Side-chain changes in a minibinder against a flavin-nucleotide-binding protein

An arginine sharing a sheet with a glutamate and an aspartate formed the most distinctive part of the site, which otherwise consisted largely of nonpolar strand residues. The target was a flavin-nucleotide-binding protein from Pseudonocardiaceae, possibly one domain of it.

Target sequence: MTPTIEIQNITEAECLGLMRSQPVGRLVFTENALPAIRPVNYLLDGRDIIVRASQETWISRLDGSVIAFEVDQIDPRSHTGWSVVVLGKAEFVTDIDQLVRLSDPNHRPWAPGRHDRCMRLRAAEITGRRLALAG

Starting binder: GEKEKELKKFYDFAAIVLGLLINGASLEKPELEKFFFLFFPGKKEKASEYVKIVKEAFKKLDKKNPEKSYEAAKKEFEKEIKEKN

The predicted pose of the binder on its target:
Amino acid sequence: MTPTIEIQNITEAECLGLMRSQPVGRLVFTENALPAIRPVNYLLDGRDIIVRASQETWISRLDGSVIAFEVDQIDPRSHTGWSVVVLGKAEFVTDIDQLVRLSDPNHRPWAPGRHDRCMRLRAAEITGRRLALAG
Amino acid sequence: GEKEKELKKFYDFAAIVLGLLINGASLEKPELEKFFFLFFPGKKEKASEYVKIVKEAFKKLDKKNPEKSYEAAKKEFEKEIKEKN
């Protein structure tokens, strides 16, 4: 008997929990009228995605745009695991009080500087799927 | 003009969907319509029509050569806009 893969939608709460286990995801956006996919380190602030890119100029060009973020953990042998997609508007974070809050010592890759550039993806839709072996 | 802005919104919508599909996401009509609403909040009545263009164009997506499917989606949308003028 050959096992099959079932795809199950999962709740937003489960999506957020799964995302905390994976420190790297991928931003999906448009560049020169083509899709662009870039891996990024990220943090969660509530249901929003925070991406630091203090040396990256492309982040500022996303301000006001609708973009996507994807993160997953899929076993390449069994093809089981999970995938989460976040869709929403990107906004450039410049408020010093927010930048200080986001530089919590528990988020070590986050080095606070004067007016460091980062992007907040304001989540409008969070969808997730599990790929599991059927019983 | 306004048509050019609508074309750019559709191009962005289609590009984002294409990028997600290339990355391995599974997107069905309900998810695509939710994504459409973010790009076109004032045109919710057009969701089924515009989502159909994207679904048909990406039905046989070749992830190694995605440009063909993307161009097909753009051309079909451009025809749709012209016919409504």

The 85-residue binder met the target through helices 1, 2 and 4. Each mutant was made from the running best and compared with it. All structures and binding outcomes were computed, and none was measured.

1. F39S was predicted to be strongly affinity-reducing. In helix 2, F39 had packed on target V66, which serine scarcely reached. Binder F35 picked up contact with V66, but apparently could not replace the lost ring.

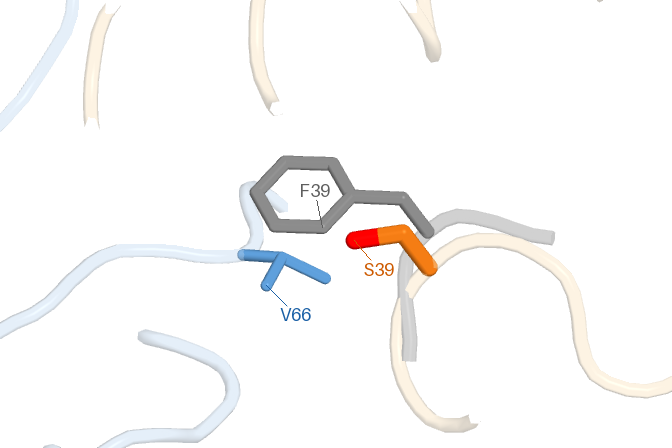
F39S beside target V66, with the old side chain in gray, the new one in orange and target residues in blue. In every panel, a dashed line is a polar contact in that particular model; the discussion ignores those that don't recur across predictions.

2. Here I16M, N23Q and E31D lowered predicted binding. In helix 1, M16 left target F29 for V66, I67, A68 and L87, while Q23 exchanged hydrogen bonds to target R26 and E70 for packing on R26 and I37. D31 kept the salt bridge to target R129. These contacts did not single out a cause.

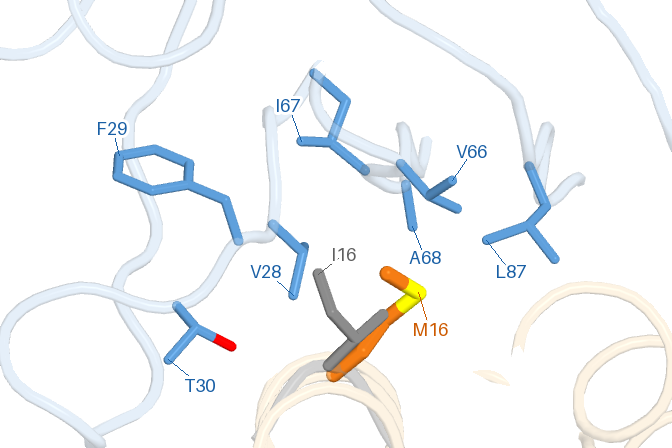
I16M with target F29, V66, I67, A68 and L87.

3. Against the running best, Y11L, D12E and I16A were predicted to leave a far poorer binder, with no reliable pose. Binder Y11 had made no steady contact, whereas D12 had rested on target T30 and I16 on F29. Alanine may have underfilled that nonpolar patch, although its effect was not isolated.

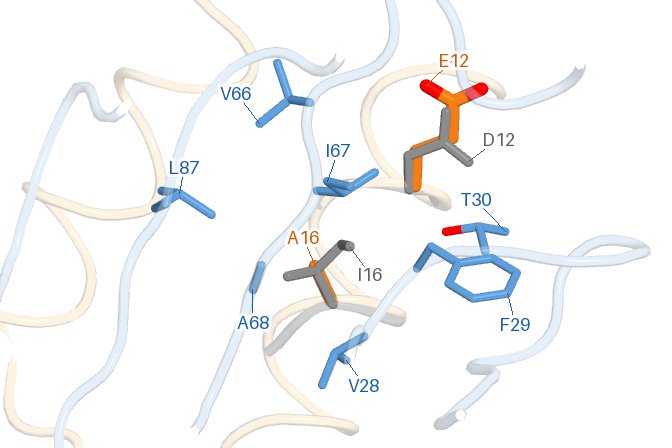
I16A and D12E laid onto the earlier pose, near target F29 and T30.

4. N23Q, compared with the running best, had the predicted advantage and was carried forward. Asparagine had hydrogen-bonded to target R26 and E70; the longer glutamine packed on both and reached I37. The extra reach seemingly outweighed the hydrogen bonds, and the loss in mutant 2 therefore pointed toward I16M or E31D.

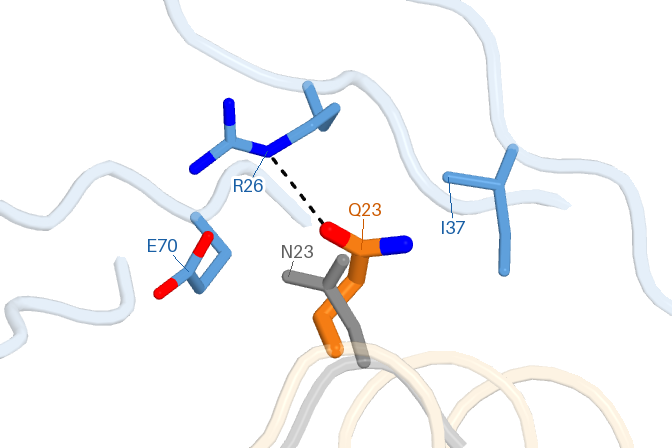
N23Q with target R26, I37 and E70.

5. L18R, E31L and Y70V were together predicted to be strongly affinity-reducing. R18 still packed on target P35, but L31 could not form the salt bridge to target R129. In helix 4, V70 kept only P35, losing tyrosine's packing on target L34 and its hydrogen bond to the A33 backbone. Either loss could have contributed.

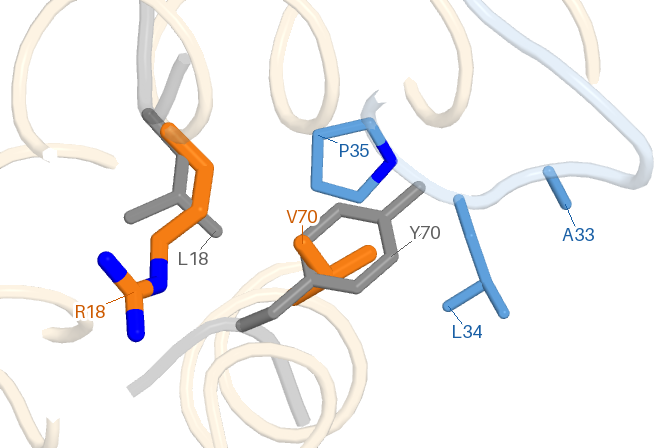
Y70V and L18R with target A33, L34 and P35.

6. Here I16E sharply lowered predicted binding, and no dependable pose emerged. Isoleucine had packed on target F29 and I67. Burying a carboxylate against such residues would strip its water without supplying a partner, a likely reason for the result.

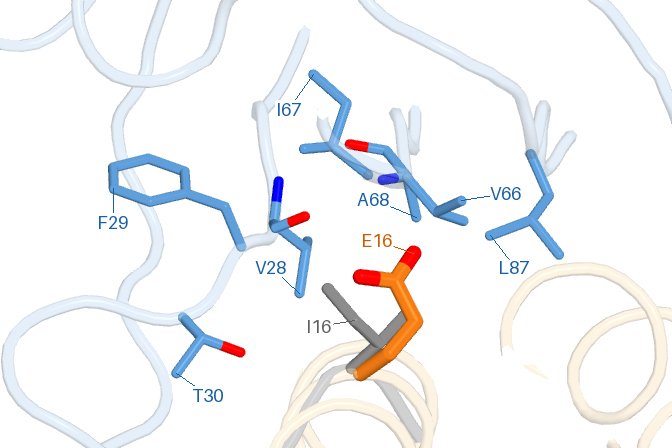
I16E laid onto the earlier pose, near target F29 and I67.

7. F35A and Y70K were predicted to leave a poorer binder than the running best. A35 retained target L87 but lost V85. K70 packed on target P35 and hydrogen-bonded to its backbone, while binder K74 took over contact with A33 and L34. This rearrangement apparently did not make up for removing both aromatic rings.

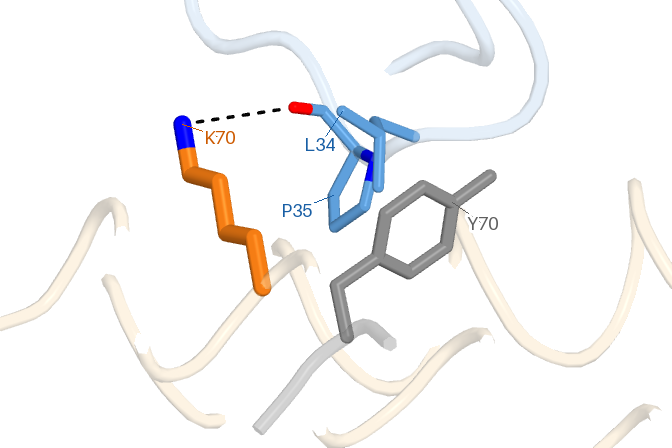
Y70K near target L34 and P35, with the old binder laid onto the new pose.

8. For A15Y and F39W against the running best, the predicted advantage lay heavily with the running best; the mutant could not be placed with confidence. Binder A15 had sat against target P35, and F39 against V66. Both replacements added bulk, suggesting crowding at one position or both.

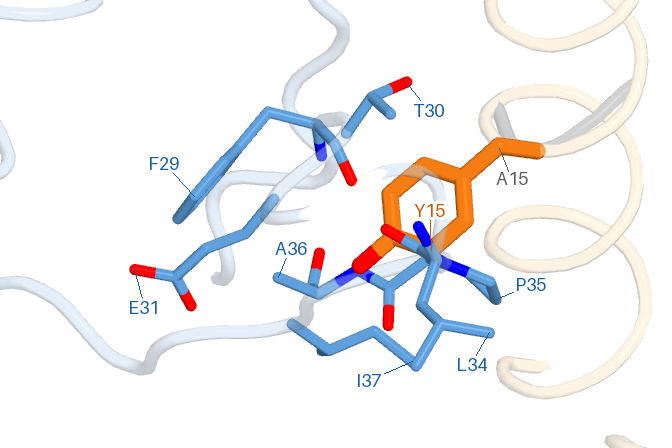
A15Y laid onto the earlier pose, near target T30, L34 and P35.

9. K34P was predicted to be strongly affinity-reducing. Proline still touched target E125, as lysine had, but offered no positive charge to that acid. It also lacks the backbone hydrogen-bond donor a helix needs, so it may have strained helix 2.

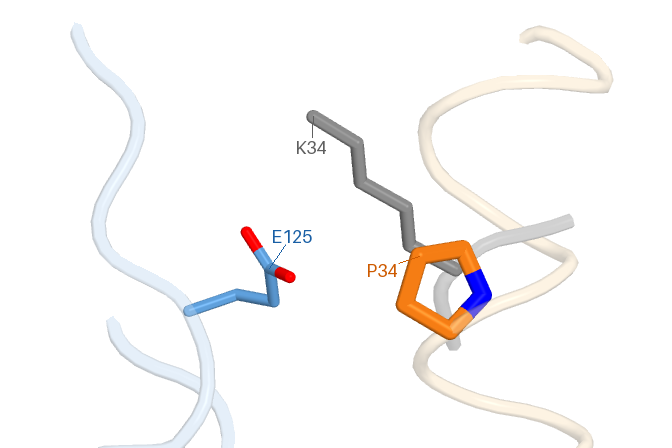
K34P beside target E125.

10. Here Q23R, K34R and F35Y raised predicted binding, and all were carried forward. R23 kept glutamine's packing and added salt bridges to target E70 and D72, despite the like charge of nearby target R26. R34 formed a salt bridge with target E125, and Y35 kept L87 while exchanging V85 for E125. Charge pairing plausibly helped, but no single mutation could be credited.

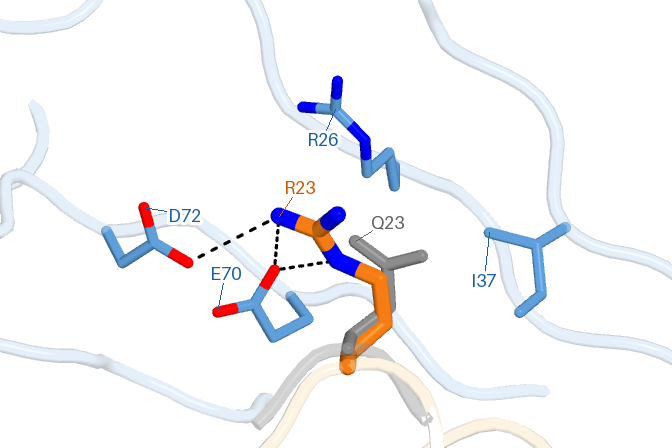
Q23R with target R26, I37, E70 and D72.

11. Against the running best, D12T, I16Y and S26W were predicted to leave a far poorer binder, without a credible pose. Binder D12 had hydrogen-bonded to target T30, I16 had packed on F29 and I67, and S26, in a loop, had grazed R129. The large new rings may not have fitted, or the hydrogen bond may have been missed.

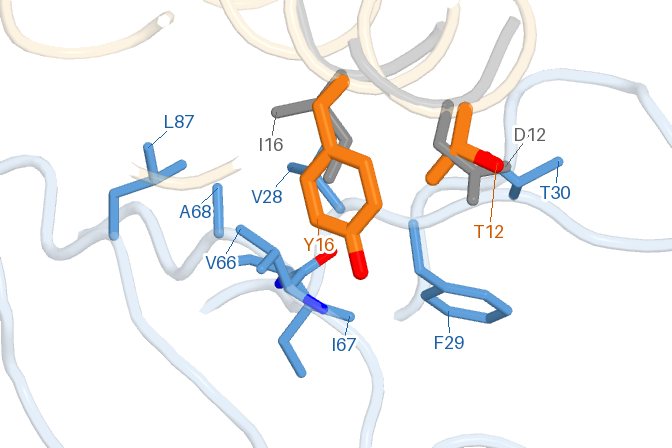
I16Y and D12T laid onto the earlier pose, near target F29, T30 and I67.

12. With R23K and R34N, the predicted advantage went to the running best by a wide margin. K23 kept the salt bridge to target D72 but lost the one to E70, along with packing on I37. Neutral N34 touched target E125 without pairing with it. Weaker engagement of both acidic patches was the likely cost.

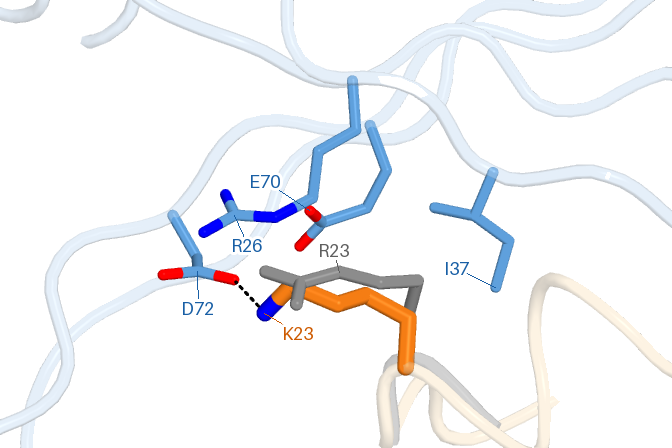
R23K with target R26, I37, E70 and D72.

13. I16V and A25V were predicted to be affinity-enhancing, and both were carried forward. V16 kept target I67 and released F29, while in the loop V25 packed on target V85, which alanine had only brushed. Binder A15 gained target T30, and Y35 lost E125. Fuller coverage of V85 was a plausible benefit, though the mutations were not separated.

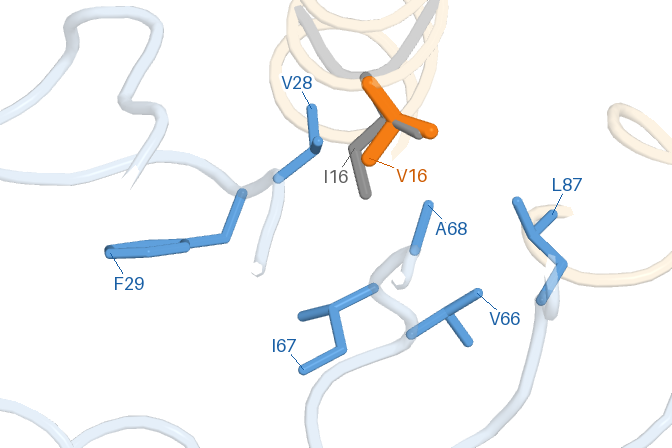
I16V with target V28, F29 and I67.

14. Here L20E, R23Y and L38V greatly lowered predicted binding, leaving no trustworthy pose. Binder L20 had packed on target A68, E70 and V85, so glutamate would have brought a charge to nonpolar residues and another acid. Y23 could not keep arginine's salt bridges, and valine was shorter than the leucine that had reached target L87 and A124. Any of these could have mattered.

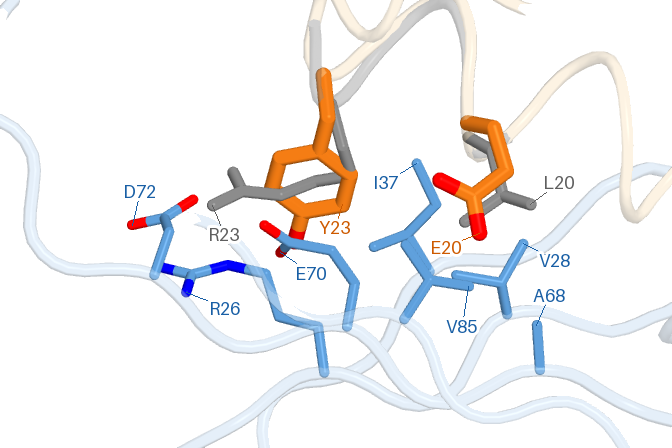
R23Y and L20E laid onto the earlier pose, near target A68, E70, D72 and V85.

15. D12Q, E31Q and R34H were predicted to leave a far poorer binder than the running best. Q31 gained hydrogen bonds to target T127 and R129. However, Q12 lost the hydrogen bond to target T30, H34 lost the salt bridge to E125, and binder Y70 slipped off target L34. The losses appeared to outweigh the new bonds.

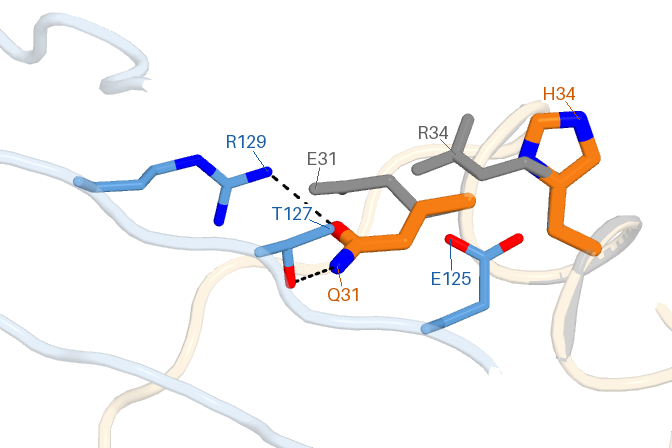
E31Q and R34H with target E125, T127 and R129.

16. V16I and R23K, set against the running best, were at a predicted disadvantage. I16 added contacts with target V28 and F29, and K23 kept the salt bridges to E70 and D72 but again missed I37. Charge alone may thus have been insufficient at binder position 23, although the return to isoleucine could also have been responsible.

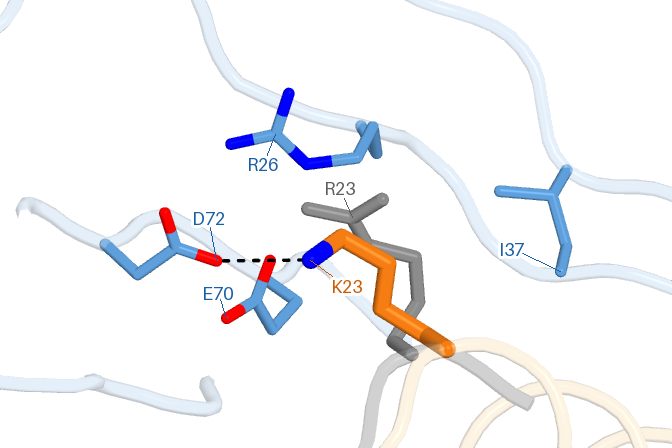
R23K near target R26, I37, E70 and D72.

17. A15L, V25E and Y35V were predicted to be strongly affinity-reducing, and the pose became uncertain. Leucine enlarged a side chain lying against target T30 and P35, glutamate put a charge where valine had covered target V85, and V35 removed the ring from target L87. Crowding, charge burial and lost packing were all possible causes.

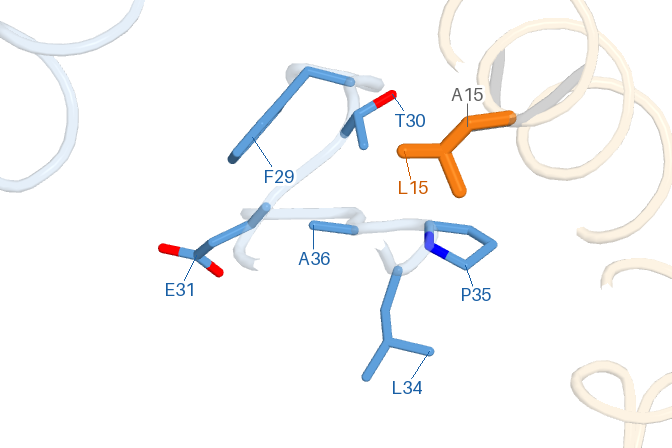
A15L laid onto the earlier pose, near target T30 and P35.

18. Here V25I and L38H kept predicted binding about steady, and neither was retained. I25 held target V85 and added E70. H38 kept target L87 and traded A124 for a hydrogen bond to E125, while binder F39 gained L87. The exchanges may have been individually neutral or may have cancelled.

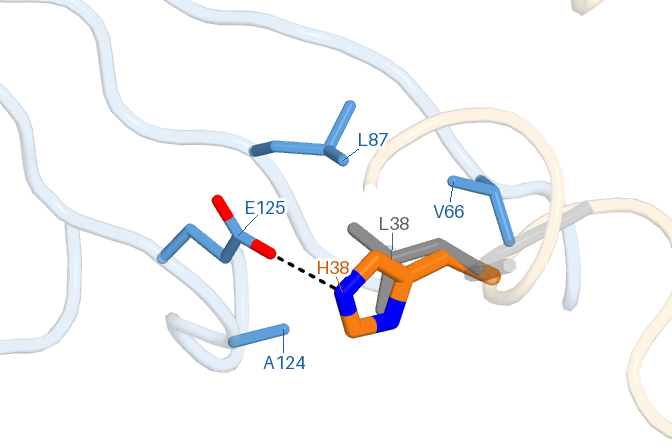
L38H with target V66, L87, A124 and E125.

The best design overall was mutant 13, which differed from the start by I16V, N23R, A25V, K34R and F35Y. It was predicted to bind far better than the starting design, with a confidently modelled interface.

Final binder: GEKEKELKKFYDFAAVVLGLLIRGVSLEKPELERYFFLFFPGKKEKASEYVKIVKEAFKKLDKKNPEKSYEAAKKEFEKEIKEKN

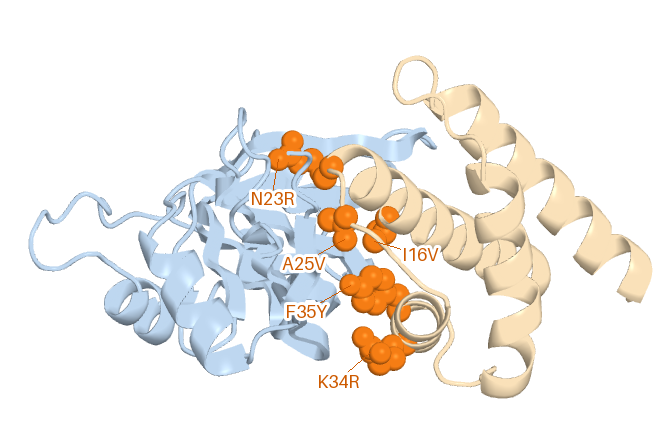
The final complex, with the target in pale blue, the binder in pale orange and side chains differing from the start as orange spheres.

The predictions favored nonpolar coverage of the target's sheet, flanked by positive charges. On the binder, that meant valine or isoleucine at position 16 against target I67, L20 over A68 and V85, V25 on V85, an aromatic residue at 35 on L87, and F39 on V66. Long side chains suited the acidic patches: arginine at binder position 23 spanned target I37, E70 and D72, and arginine at 34 paired with E125. Near target T30, L34 and P35, the favored designs kept D12, a small A15 and Y70.

The clearest things to avoid, each tested alone, were glutamate at binder position 16, serine at 39 and proline at 34. Combined mutations also argued, less directly, against bulk at 15, acids at 20 or 25, lysine in place of R23, and loss of the positive charge at 34.